Side-chain changes in a nanobody against the terminase small subunit

The target was the terminase small subunit from Escherichia coli.

Target sequence: MLTTQKRKFALALMSGKNKTASAIAAGYSAKTARVKGSQLAKDPEVLAFIARKQCETVEVDEVPVYPH

Starting nanobody, numbered sequentially like the target: EVQLVESGGGLVQAGGFLRLSCELRGSTSTIYLMAWFRQAPGKEREFVAGMLVIPEYAEFVKGRFTISRDNAKSTVYLQMSSLKPEDTAIYFCARGPIGGDLRAIEGYDYWGRGTQVTVSS

A model of the two together, with the target as the first chain:
């Protein structure tokens, strides 16, 4: 399940923050952020959210290239 | 085996434009950091632009360059405009794991051979 904290973590990663800084931005304790950030960066729901946002961004700006 | 192949470099007059391309070969994932670094003679390699989803730029870029990605082509671009002689360098494409330090060389585990950009005055 994609929680509010996981969504905030994913958004922070997408903006260029590293995994520790992203965990802090998402509201996780600074004392555990390094470990929590490492776990969340591998979380399937976080990765799926990021993959969807990559597709949305590309669709807006690209001229299609078709395979032969 | 992951490979990065840069192209699009060349000689251009100050104020000119170039578009660099970097093709990523041998990967099945789209969730990774991509970045451009540059290295001028006698200087250390420095961050230019990078992204996971949202672009980030070095301070010296000041809106002159745009990084973008086309995941369907496994390609990242650097659109360069208002080029200056101090932009003269070898430009390297790099890839790294998500959650790494986007601005640091250590955040990247695969590197291209580089493409030369020369800006004459």
């Amino acid at each position: 399940m994609l929680t509010t904290q996981k969504r905030k973590f994913a958004l922070a990663l997408m903006s260029g923050k590293n995994k520790t800084a992203s965990a802090i931005a998402a509201g996780y304790s600074a004392k555990t952020a390094r470990v929590k950030g490492s776990q969340l960066a591998k979380d399937p729901e976080v990765l799926a959210f990021i993959a969807r946002k990559q597709c949305e961004t590309v669709e807006v700006d690209e001229v299609p290239v078709y395979p032969h | 085996e992951v490979q990065l192949v840069e192209s699009g470099g060349g000689l251009v007059q100050a104020g000119g434009f170039l578009r660099l391309s970097c093709e990523l070969r041998g990967s099945t994932s789209t969730i990774y950091l991509m970045a451009w670094f540059r290295q001028a003679p006698g200087k250390e390699r420095e961050f230019v632009a990078g992204m996971l989803v949202i672009p980030e730029y070095a301070e010296f870029v000041k809106g002159r360059f745009t990084i973008s990605r086309d995941n369907a082509k496994s390609t990242v671009y650097l659109q360069m405009s208002s080029l200056k002689p101090e932009d003269t360098a070898i430009y390297f494409c790099a890839r790294g794991p998500i959650g790494g330090d986007l601005r640091a060389i250590e955040g990247y585990d695969y590197w291209g051979r580089g493409t030369q950009v020369t800006v004459s005055s």

All structures and binding outcomes here were computed, and none was checked by experiment.

When I31L, G100D and L102I were introduced together into the starting design, predicted binding held steady. In CDR1, I31 had packed against target L47 and A51, whereas L31 lay against I50 and A51. In CDR3, D100 only grazed the target's G16–N18 loop, while I102 turned a faint contact with target G16 into packing and a backbone hydrogen bond. The pose shifted, with binder V53 reaching target K53 and binder L52 leaving target L13. Gains and losses may have cancelled, and the starting design remained the running best.

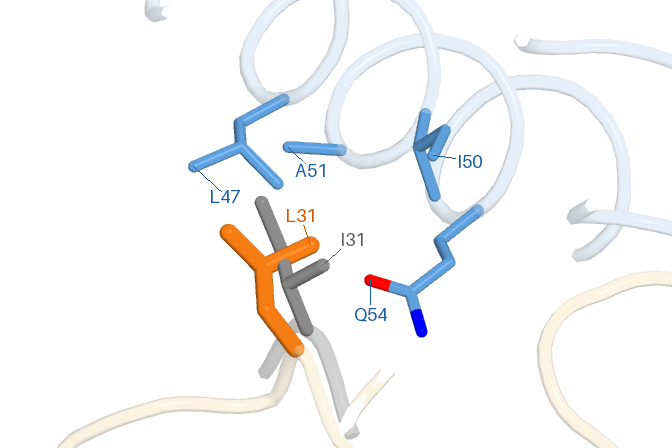
I31L near target L47, I50, A51 and Q54, with the old side chain gray, the new one orange and target residues blue. Dashes in these pictures mark polar contacts in a single prediction; the text goes by what most predictions agree on, which may be fewer bonds.

The mutant with I31F, L52I and G99Y had far lower predicted affinity and no reliable pose. Previously, I31 and L52 had covered a hydrophobic patch of target L13, M14, L47, I50 and A51, and G99 had made a backbone hydrogen bond with target K19. Added bulk or altered branching could have spoiled that fit, but no single substitution could be blamed.

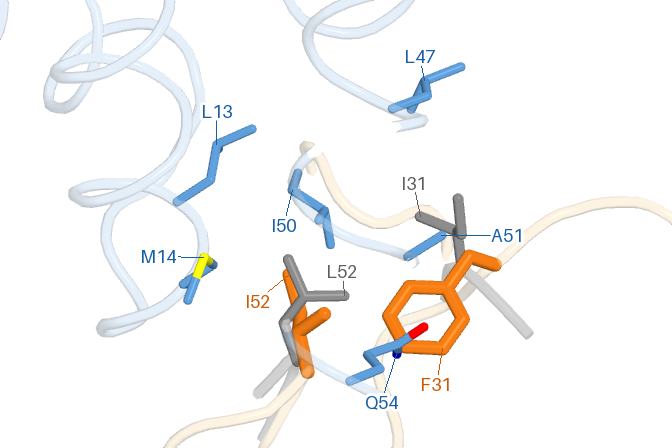
I31F and L52I, overlaid on the earlier pose, near target L13, M14, L47, I50, A51 and Q54.

Introducing L102T decreased the computed affinity. The leucine had only brushed target G16, and the threonine mutant could not be placed with confidence. So light a contact did little to explain the loss.

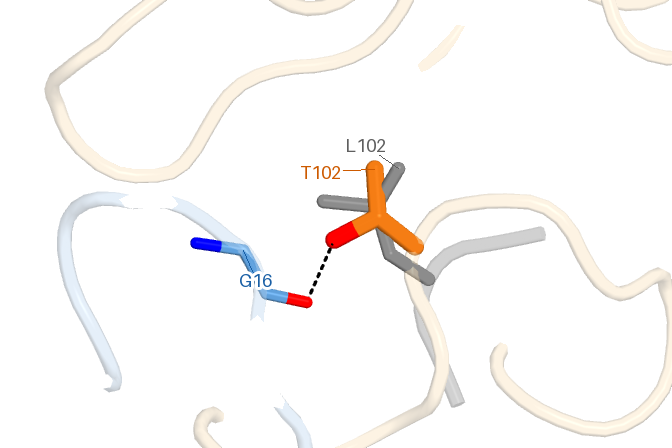
L102T beside target G16.

Carrying L102N, the binder was predicted to attach less firmly, again with an uncertain pose. Both threonine and asparagine are smaller and more polar than leucine, whereas isoleucine had been tolerated in a triple mutant. This suggested a preference for a sizeable hydrophobic side chain near target G16. L102 stayed.

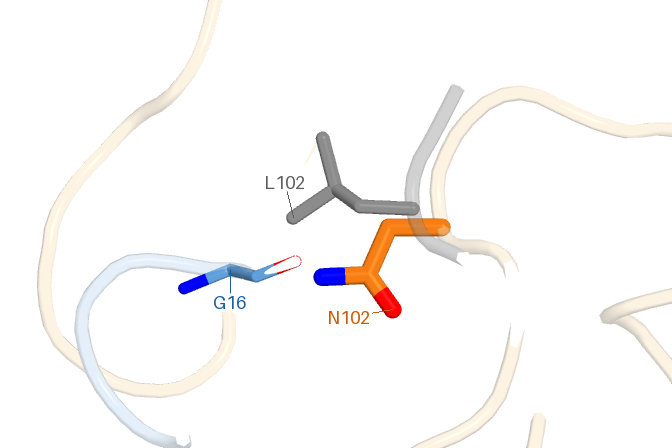
L102N beside target G16.

With V53P present, the binder's modelled hold loosened greatly. The CDR2 valine had packed against target M14, and no dependable pose emerged with proline. Proline restricts the backbone and lacks an amide hydrogen, so it may have distorted a stretch in which both neighbours, L52 and I54, made backbone hydrogen bonds to the target.

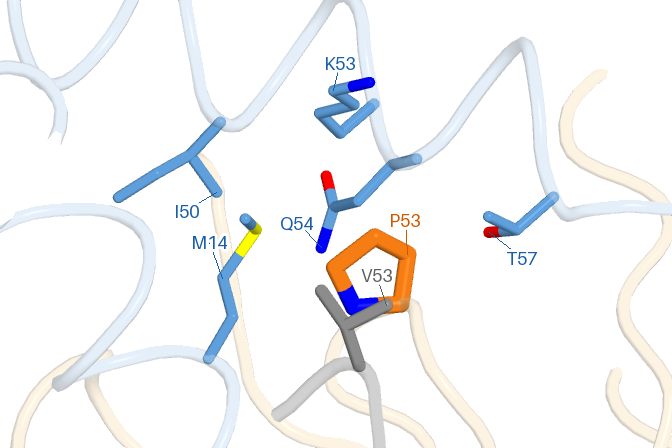
V53P near target M14, I50, K53, Q54 and T57.

For I54F, binding was expected to stay about level. Phenylalanine kept isoleucine's backbone hydrogen bond and packing with target M14 but lost the packing against target S15. The site apparently had room for a ring without profiting from it, and I54 was retained.

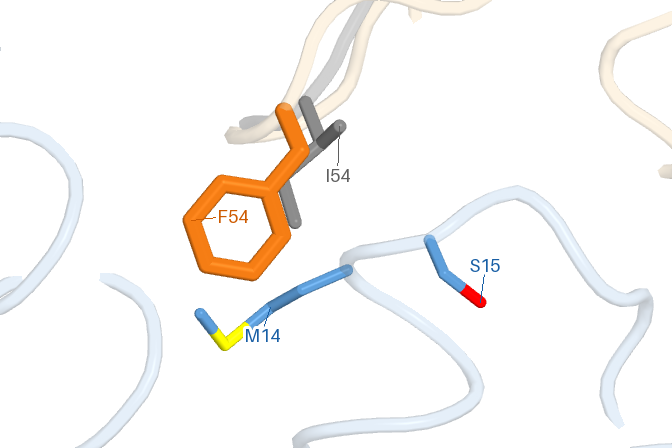
I54F beside target M14 and S15.

When G99S was introduced into the running best, predicted binding declined sharply, leaving no trustworthy pose. Glycine had hydrogen-bonded to target K19, backbone to backbone. Serine could in principle make the same bond, so the loss suggested either too little room for a side chain or a backbone shape that only glycine adopts easily.

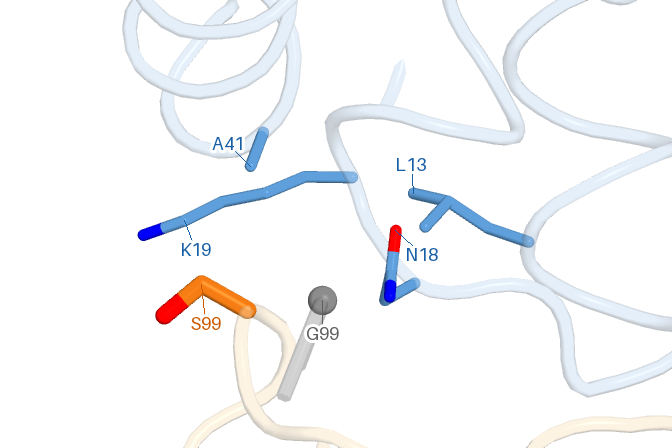
G99S, overlaid on the earlier pose, near target L13, N18, K19 and A41.

The mutant combining S29E, I31L and Y32L had higher predicted affinity. Positions 29 and 32 made no consistent target contact before or after, while L31 packed against target L47 and I50 in place of L47 and A51. In CDR3, I98 added target L47 and I50 to its contact with L13, and L102 gained a backbone hydrogen bond with target G16. The loops may have settled better around the hydrophobic patch, although the credit could not be divided among the substitutions. All three were carried forward in the new running best.

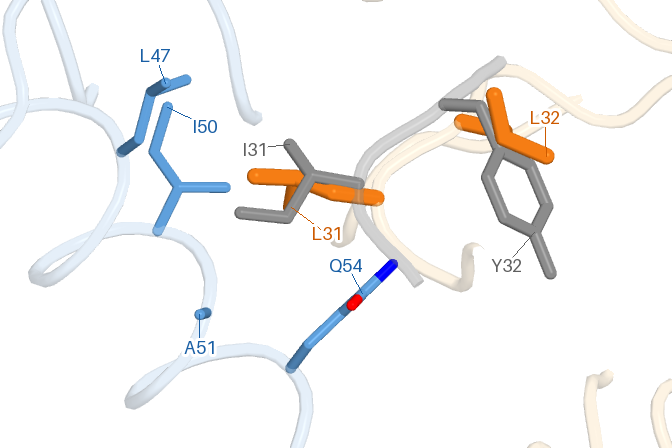
I31L and Y32L near target L47, I50, A51 and Q54.

Introducing I98W greatly decreased the computed affinity. Isoleucine had nestled against target L13, L47 and I50, whereas the tryptophan mutant had no convincing placement. Tryptophan is also hydrophobic, so its broad, rigid ring system was probably the wrong shape for this site.

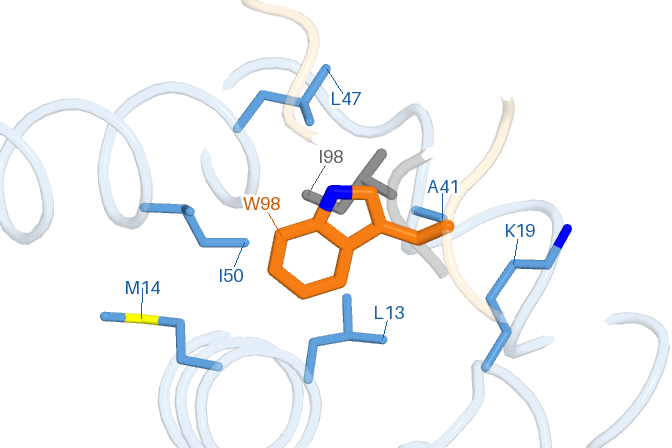
I98W near target L13, M14, K19, A41, L47 and I50.

Carrying I98P, the binder was expected to attach far less firmly, and its pose was again unresolved. Proline would offer less reach toward those three target residues and would constrain the backbone just before G99. With both a larger and a smaller replacement faring poorly, the site appeared to need isoleucine's particular fit, and I98 stayed.

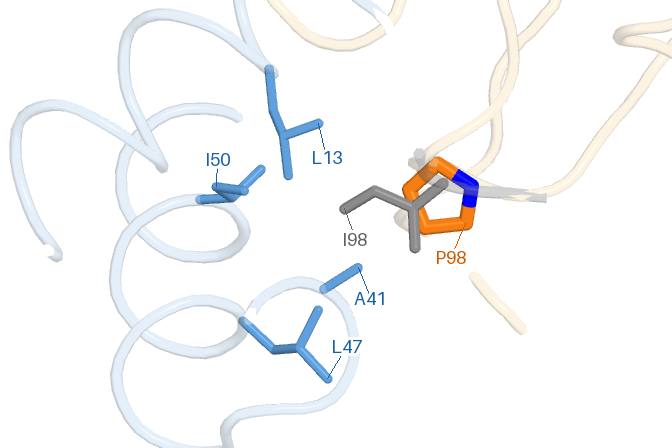
I98P, overlaid on the earlier pose, near target L13, A41, L47 and I50.

With I54V present, the modelled hold loosened. Valine preserved the backbone hydrogen bond with target M14 and the packing against M14 and S15, so the contacts did not explain the decline. Being one carbon shorter, it may have buried less surface than isoleucine or phenylalanine. It was not kept.

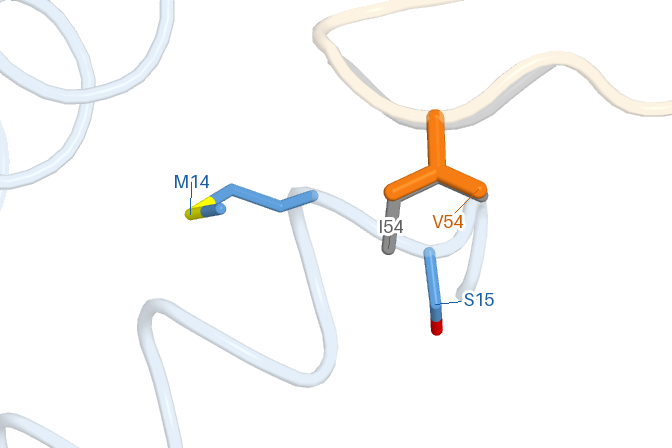
I54V beside target M14 and S15, with the old binder overlaid on the new pose.

For T30Q, L52Y and G99Y together, binding was expected to fall steeply, and no pose was reliable. The backbones of T30 and L52 had hydrogen-bonded to target Q54, and L52 had packed against target L13 and I50. Given the earlier serine result, a tyrosine replacing G99 beside target K19 might alone have caused the loss, so little could be concluded about the other two substitutions.

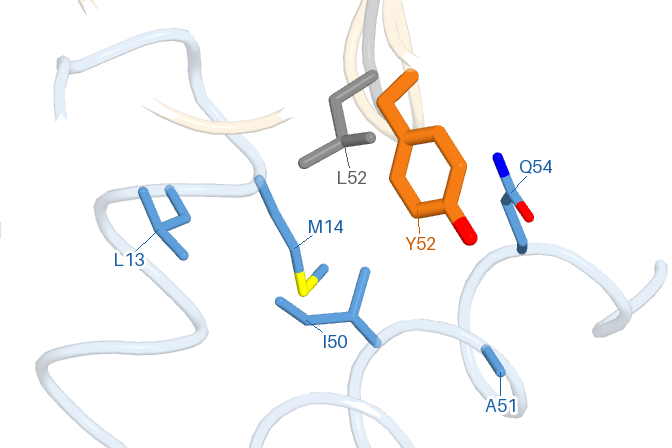
L52Y, overlaid on the earlier pose, near target L13, M14, I50, A51 and Q54.

When G99D was introduced into the running best, predicted binding declined severely. The backbone hydrogen bond with target K19 gave way to an uncertain pose. An aspartate might seem a natural partner for lysine, but the original contact had used the lysine's backbone. As with serine, the likely problem was the loss of glycine's small size or flexibility.

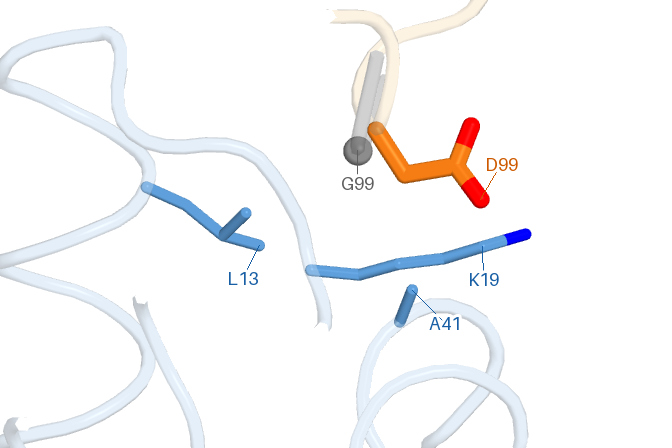
G99D, overlaid on the earlier pose, near target L13, K19 and A41.

The E56Q mutant had higher predicted affinity. This CDR2 glutamate had made only glancing contact with target S15, whereas glutamine packed against it and hydrogen-bonded to its backbone. Glutamine is similar in size but uncharged, and its amide can donate a hydrogen bond, which plausibly suited the exposed backbone at the end of a target helix. Although binder I98 lost target I50 and binder L102 lost its bond with target G16, E56Q joined the running best.

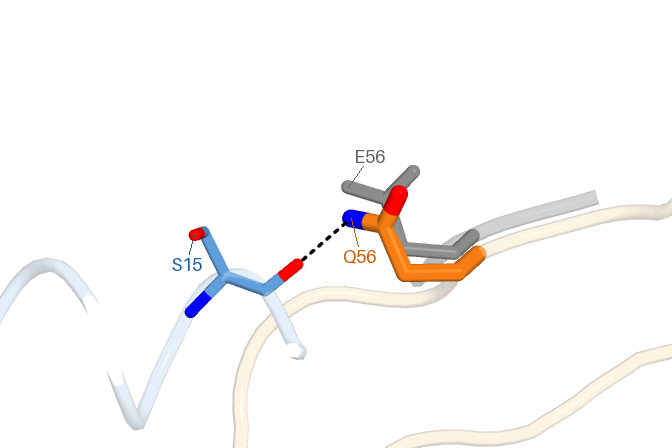
E56Q beside target S15.

Introducing T30Q, L52D and I54D together greatly decreased the computed affinity and left the pose in doubt. L52 and I54 had packed against target L13, I50, M14 and S15, and all three positions had made backbone hydrogen bonds. Burying two carboxylates against a largely nonpolar surface would be costly, a plausible cause, although no substitution was tested alone.

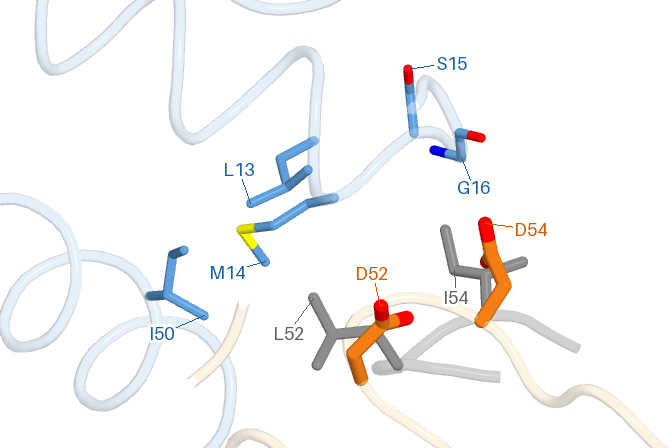
L52D and I54D near target L13, M14, S15, G16 and I50.

Carrying G107S, the binder was predicted to attach more firmly. Neither glycine nor serine at this CDR3 position touched the target consistently. Elsewhere, binder V53 gained packing against target K53 and binder L102 recovered its backbone bond with target G16, while binder I98 lost target L47. The effect was presumably indirect, perhaps a steadying of the loop, and G107S was carried forward.

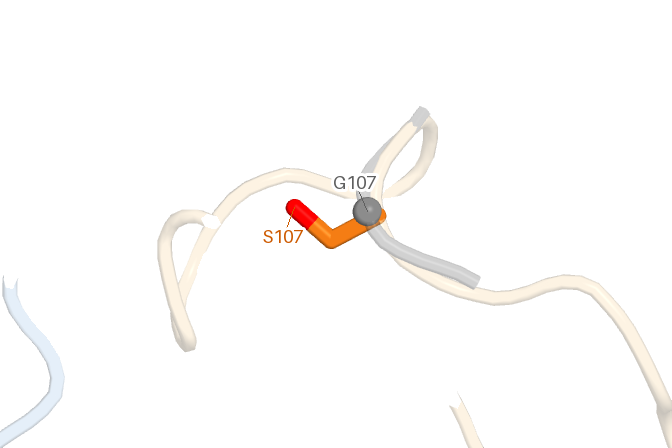
G107S, with no target residue close enough to be drawn.

With Y57T present, the modelled hold stayed about the same. Neither side chain made lasting contact with the target, which fitted the neutral result, although binder V53 picked up packing against target Q54. The running best was unchanged.

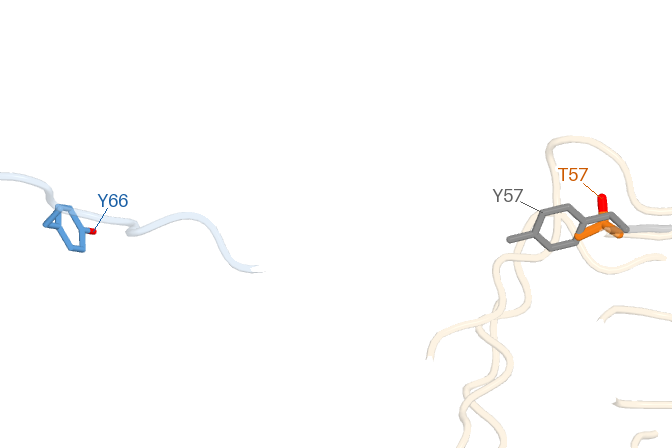
Y57T with target Y66.

The best design overall carried S29E, I31L, Y32L, E56Q and G107S. It was predicted to bind far better than the start, although its modelled interface was only moderately confident.

Final sequence: EVQLVESGGGLVQAGGFLRLSCELRGSTETLLLMAWFRQAPGKEREFVAGMLVIPQYAEFVKGRFTISRDNAKSTVYLQMSSLKPEDTAIYFCARGPIGGDLRAIESYDYWGRGTQVTVSS

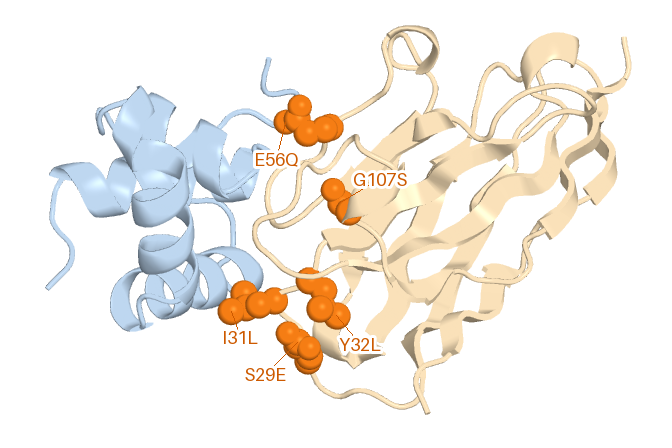
The whole final complex, with the target pale blue, the binder pale orange and the side chains that differ from the start as orange spheres.

The predictions favored a binder that covered the target's helical patch of L13, M14, L47, I50 and A51 with aliphatic side chains, here L31, L52, V53, I54 and I98. Binder position 54 accepted isoleucine or phenylalanine more readily than valine, while position 98 preferred isoleucine to either replacement. Around this core, hydrogen bonds joined binder T30, L52 and framework N71 to target Q54, and the backbones of binder I54, G99 and L102 to target M14, K19 and G16, respectively.

The predictions also favored glycine at binder position 99, a large aliphatic residue at 102, a neutral amide at 56 facing target S15, and serine at 107, away from the contact surface. They disfavored proline at 53 or 98, tryptophan at 98, small polar residues at 102, every side chain tried at 99 and, less certainly, negative charge against the hydrophobic patch.